# Antibody mutations at the surface of a GntR-type protein

Target, an HTH gntR-type domain-containing protein from Pseudomonadota: MADDKTSEPMGPATASERVYREIKRLLMEEYWPRGTHLHPGKIAEMLSITKSSTAVREALYRLLGEGMVAHMEGRGFYVP

Starting antibody Fv: VH: EVQLVESGGGLVQPGGSLRLSCAASGFNILVHPMHWVRQAPGKGLEWVASINPLDDSTYYADSVKGRFTISADTSKNTAYLQMNSLRAEDTAVYYCARFTPPKAEKQRAYWGQGTLVTVSS VL: DIQMTQSPSSLSASVGDRVTITCRASQSIGNYLAWYQQKPGKAPKLLIYSASKLQSGVPSRFSGSRSGTDFTLTISSLQPEDFATYYCQQTLDSIILTFGQGTKVEIK

The site spans the target's Met28 to Met46, where a loop from Glu30 to His39 lies between helical residues. Numbering is sequential along each chain. All structures, and all gains and losses in binding, are computational estimates rather than measurements. Each variant is compared with the template, the best design up to that point.

## CDR-H2 and the target loop

Heavy-chain L54P+D55Y replaces Leu54, which lies against the target's Trp32, Thr36 and Lys42, and Asp55, which contacts Thr36 and His37 and hydrogen-bonds to the His37 backbone. The pair is predicted to destabilize the complex severely. No reliable binding mode emerges, possibly because proline constrains the loop while tyrosine cannot reproduce the carboxylate's bond.

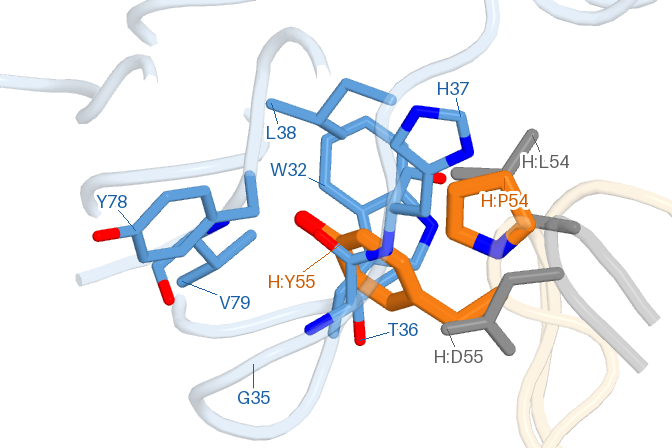
Heavy-chain L54P+D55Y overlaid on the template's pose near target Trp32, Thr36 and His37, with old side chains gray, new ones orange and target residues blue. Here and below, any dashes link polar atoms that lie close in one sampled model; only those that persist from model to model count as bonds in the text.

Heavy-chain D55W+D56Y changes Asp55 together with Asp56, which forms a salt bridge to the target's Lys42. Affinity is expected to fall sharply. The antibody cannot be placed with confidence; two bulky aromatics probably suit these hydrogen-bonding and charged partners poorly.

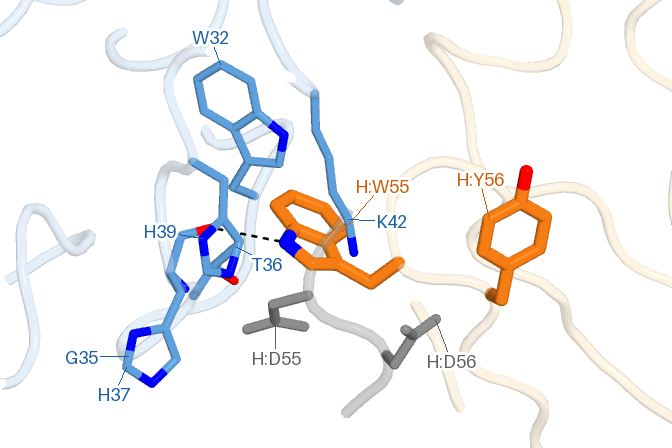
Heavy-chain D55W+D56Y near target Thr36, His37 and Lys42.

## CDR-H1 and neighbouring loops

In heavy-chain P33I+R108E, the original proline only grazes the target's Tyr31, and Arg108 has no persistent contact. This variant is predicted to stabilize the complex substantially and becomes the template. Ile33 rests on the target's Pro33, while Glu108 still makes no lasting contact. Heavy-chain Leu54 also reaches target Leu38, and CDR-H3 rearranges its contacts along Glu29 and Glu30. Added nonpolar packing is a plausible cause, although the two mutations are not tested separately.

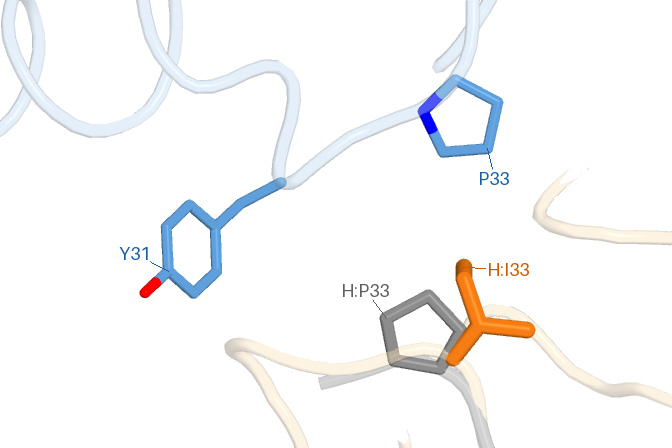
Heavy-chain P33I beside target Tyr31 and Pro33.

Heavy-chain N28L+P53K is combined with light-chain I95N. Asn28 brushes the target's Met46, the Pro53 backbone hydrogen-bonds to Lys42, and Ile95 sits on the target's Pro33. A large reduction in affinity is expected, and the pose becomes uncertain. The new lysine may repel Lys42, and asparagine offers a proline ring little nonpolar surface.

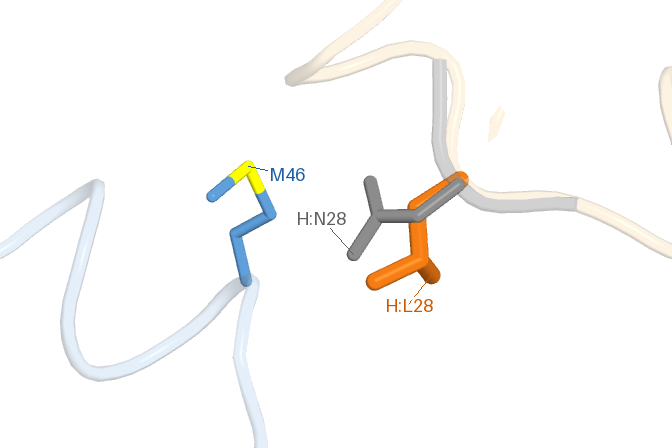
Heavy-chain N28L near target Met46, overlaid on the template's pose.

Heavy-chain V31P+D55P alters Val31, which contacts the target's Tyr31 and Met46, and the Asp55 link to His37. The predicted destabilization is severe, with no dependable docking geometry. The prolines may distort two contacting loops, besides removing the carboxylate.

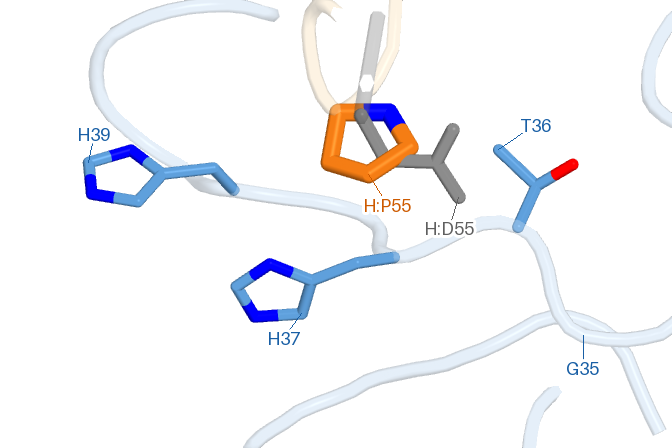
Heavy-chain D55P near target Thr36 and His37.

Heavy-chain L54A+D55I again changes Asp55, along with the leucine now touching target Trp32, Thr36, Leu38 and Lys42. This is expected to reduce affinity greatly. The binding mode is unresolved; alanine probably leaves a gap, and isoleucine's side chain cannot accept a hydrogen bond.

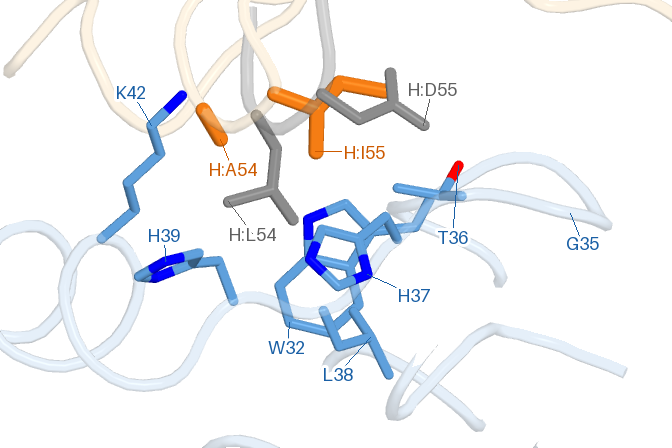
Heavy-chain L54A+D55I near target Trp32, His37, Leu38 and Lys42.

## Around target Glu29 to Pro33

Heavy-chain A104P accompanies light-chain G30S+I95P. Ala104 lies against the target's Glu29 and Ile95 against its Pro33, whereas Gly30 has no regular partner. The combination is predicted to destabilize the complex. Pro104 retains only a glancing contact, Pro95 still meets the target's Pro33, and Ser30 adds none. Other contacts are both gained and lost, leaving the cause unclear.

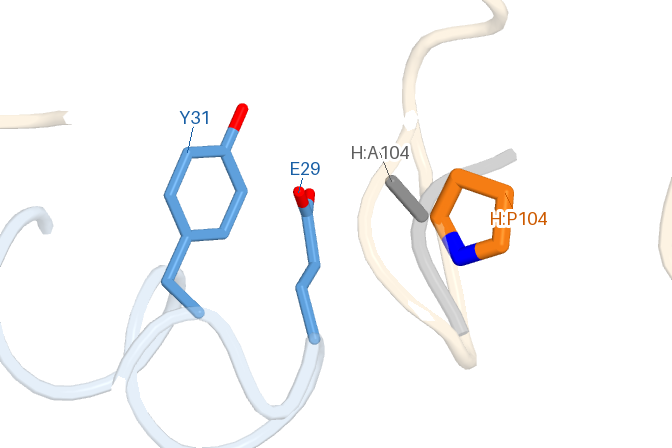
Heavy-chain A104P beside target Glu29 and Tyr31.

Heavy-chain V31T+L54Q puts polar groups in place of the valine on target Tyr31 and Met46 and the leucine on Trp32, Thr36, Leu38 and Lys42. Expected affinity drops steeply. Thr31 keeps only Met46, and Gln54 keeps only Trp32 and a backbone bond to Lys42. The thinner packing suggests that this surface prefers hydrocarbon side chains.

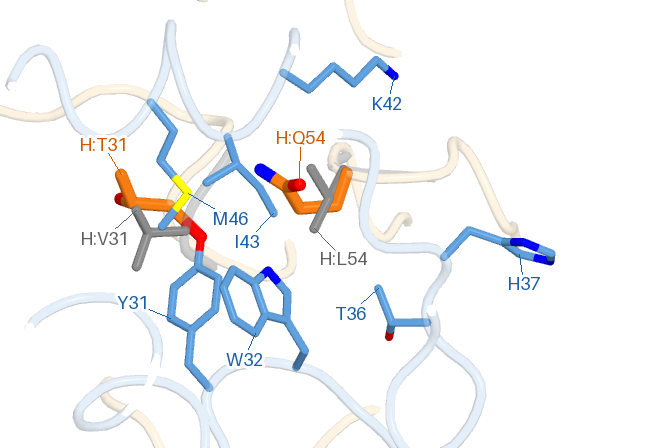
Heavy-chain V31T+L54Q near target Tyr31, Trp32, Lys42 and Met46.

Heavy-chain H32F+E105K replaces a histidine resting on the target's Tyr31 and a glutamate at the edge of Glu29. The pair is expected to enhance affinity, and both mutations enter the template. Phe32 keeps the Tyr31 contact, while Lys105 has no stable partner. Heavy-chain Leu30 picks up target Glu45, and Leu54 releases Thr36 and Leu38. A less polar ring may pack better on tyrosine, and the charge reversal may ease repulsion from the target's glutamates; either could be responsible.

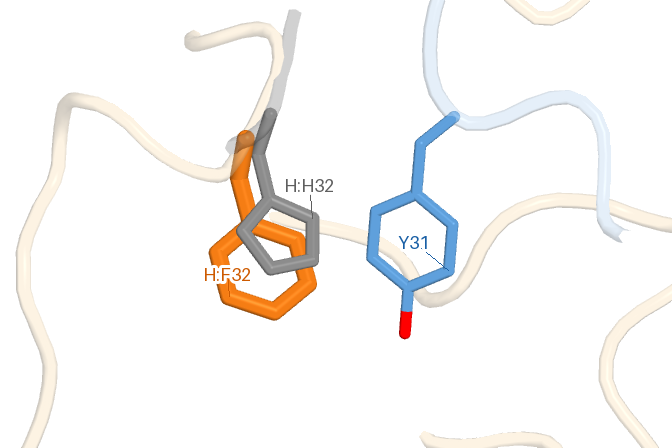
Heavy-chain H32F beside target Tyr31.

Heavy-chain D55G+P101E with light-chain I95F changes three contacts: Asp55 with target Thr36 and His37, Pro101 with Glu30 and Tyr31, and Ile95 with Pro33. The complex is predicted to be much less stable and has no well-defined pose. Losing the Asp55 hydrogen bond and placing an acid near target Glu29 and Glu30 may both contribute.

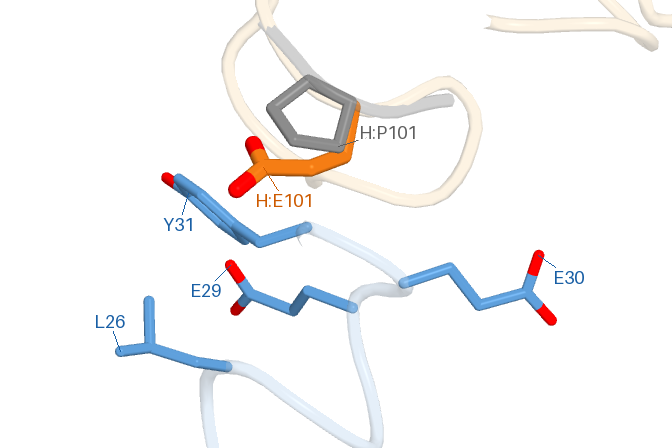
Heavy-chain P101E near target Glu29, Glu30 and Tyr31, overlaid on the template's pose.

Heavy-chain P53A+T100S is paired with light-chain I95V. Pro53 bonds through its backbone to the target's Lys42, Thr100 has no consistent contact, and Ile95 covers the target's Pro33. These mutations are predicted to stabilize the complex, and all three are carried forward. Ala53 and Val95 preserve the old contacts, and Ser100 adds none. Heavy-chain Lys103 gains a backbone hydrogen bond to target Glu29, Pro101 shifts from Glu30 to Glu29, and Pro102 regains Glu30, although Leu54 loses its bond to Lys42. The smaller residues may let the loops settle more favorably.

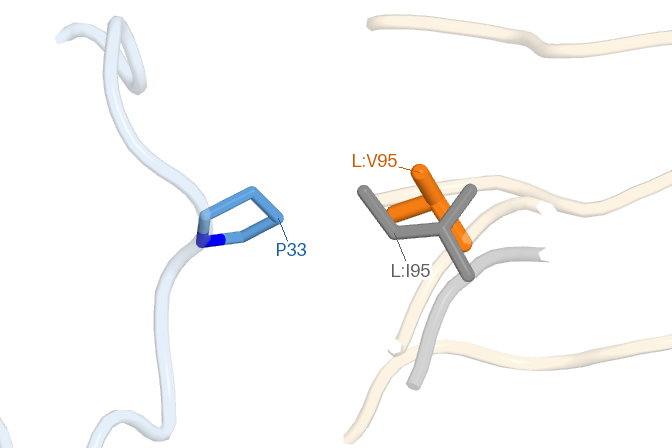
Light-chain I95V beside target Pro33.

## The aromatic patch and its flanks

Heavy-chain F32Q+L54I+K103Y alters Phe32, on the target's Tyr31; Leu54, now on Trp32, Lys42 and Ile43; and Lys103, which bonds to the Glu29 backbone and forms a salt bridge with Glu30. The variant is expected to reduce affinity markedly. Gln32 scarcely reaches Tyr31, Ile54 loses Ile43, and Tyr103 lies on both glutamates without either polar bond. These losses probably outweigh a new hydrogen bond from heavy-chain Asn28 to the target's Met46 backbone.

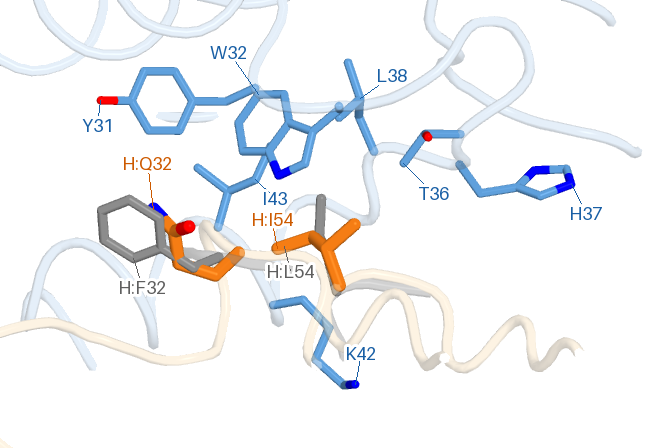
Heavy-chain F32Q+L54I near target Tyr31, Trp32, Lys42 and Ile43.

In heavy-chain L30W+D56T, the original leucine contacts target Glu45 and Met46, and Asp56 is by now only marginally in touch with Lys42. Strong destabilization is predicted. Both new residues keep the same partners, and heavy-chain Leu54 recovers its bond to Lys42, so the contacts do not explain the result. Tryptophan's bulk or the lost negative charge may matter.

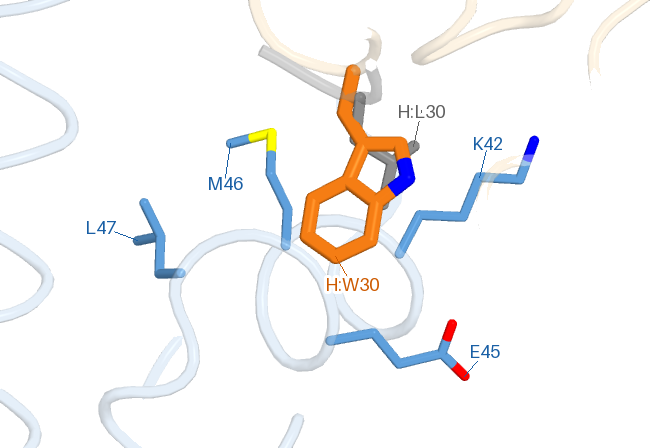
Heavy-chain L30W near target Lys42, Glu45 and Met46.

Heavy-chain L30G+A104W removes that leucine side chain and enlarges an alanine that now just skims the target's Glu29. Affinity is expected to be far lower. Trp104 packs against and hydrogen-bonds to Glu29, and CDR-H1 gains backbone bonds, but Gly30 hardly contacts Met46. Heavy-chain Val31 also loses target Tyr31, and Leu54 loses Lys42. The new bonds apparently fail to offset the lost packing.

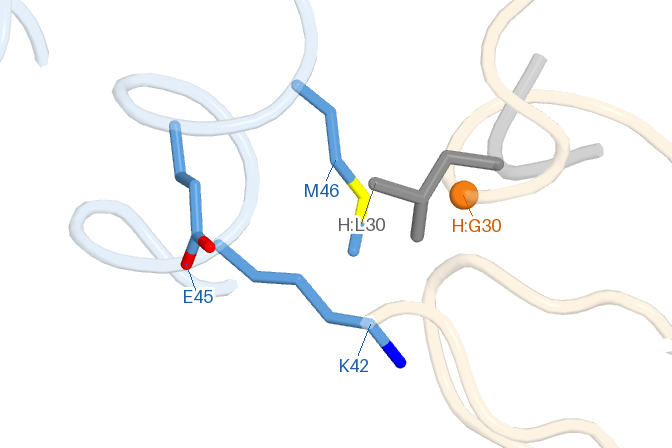
Heavy-chain L30G near target Lys42, Glu45 and Met46.

Light-chain S94I+V95F enlarges two residues at the target's Pro33, which Ser94 touches lightly and Val95 more fully. This is predicted to destabilize the complex. Both replacements pack against the proline, so missing contact is not the explanation; crowding is one possibility.

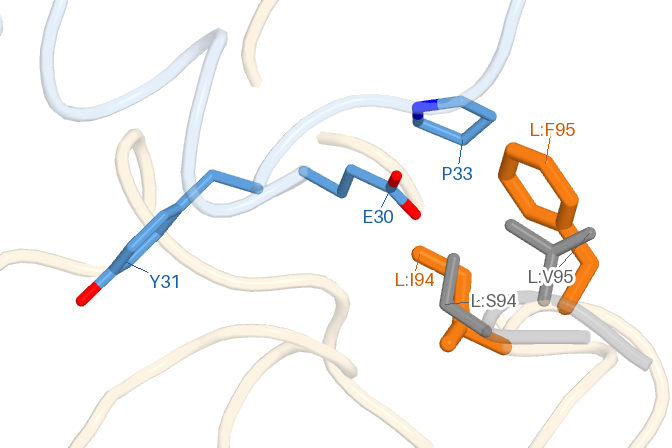
Light-chain S94I+V95F near target Glu30, Tyr31 and Pro33.

Heavy-chain N28L+L54I+K103Y changes Asn28, at the fringe of target Glu45 and Met46, plus the leucine on Trp32, Lys42 and Ile43 and the lysine on Glu29 and Glu30. A large loss of affinity is expected. Leu28 packs against Met46, but Ile54 loses Lys42, and Tyr103 keeps the backbone bond without the salt bridge. Heavy-chain Ile33 also moves from target Pro33 to Tyr31. Both variants containing L54I+K103Y fare poorly, suggesting a cost from isoleucine's branching, the missing charge or both.

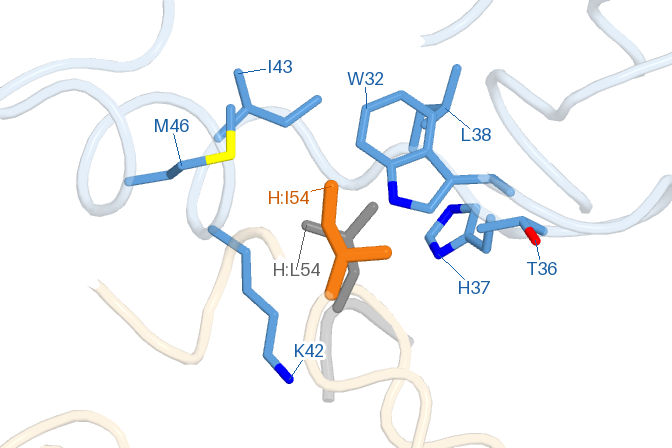
Heavy-chain L54I near target Trp32, Lys42 and Ile43.

## The interface as a whole

The best design carries heavy-chain H32F+P33I+P53A+T100S+E105K+R108E and light-chain I95V. Its interface is modelled with confidence, and it is predicted to form a much more stable complex than the starting antibody.

Final sequence: VH: EVQLVESGGGLVQPGGSLRLSCAASGFNILVFIMHWVRQAPGKGLEWVASINALDDSTYYADSVKGRFTISADTSKNTAYLQMNSLRAEDTAVYYCARFSPPKAKKQEAYWGQGTLVTVSS VL: DIQMTQSPSSLSASVGDRVTITCRASQSIGNYLAWYQQKPGKAPKLLIYSASKLQSGVPSRFSGSRSGTDFTLTISSLQPEDFATYYCQQTLDSVILTFGQGTKVEIK

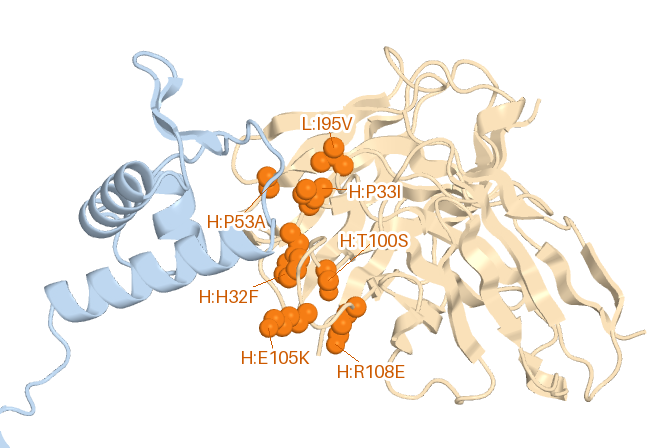
The final complex, with the target pale blue, the antibody pale orange and side chains that differ from the start as orange spheres.

The predictions favor well-fitted nonpolar side chains across the site. In the heavy chain, these are Leu30 on target Glu45 and Met46, Val31 and aromatic Phe32 on Tyr31, and Leu54 on Trp32, Lys42 and Ile43. The target's Pro33 is best served by compact aliphatic residues, heavy-chain Ile33 and light-chain Val95.

The favored polar contacts come from the heavy chain: Asn52 to target Thr36, Asp55 to the His37 backbone, the Ala53 backbone to Lys42, framework Thr74 to Glu45, and positively charged Lys103 to Glu30, with Pro101 and Pro102 packing alongside. Every variant that replaces Asp55 loses a reliable pose, and every one that replaces Leu54 fares much worse.

The predictions also disfavor polar replacements at heavy-chain 31 and 32, very large or very small residues at heavy-chain 30, an acid facing the target's glutamates, and extra bulk in CDR-L3. Because every variant combines mutations, these preferences for individual positions remain inferences.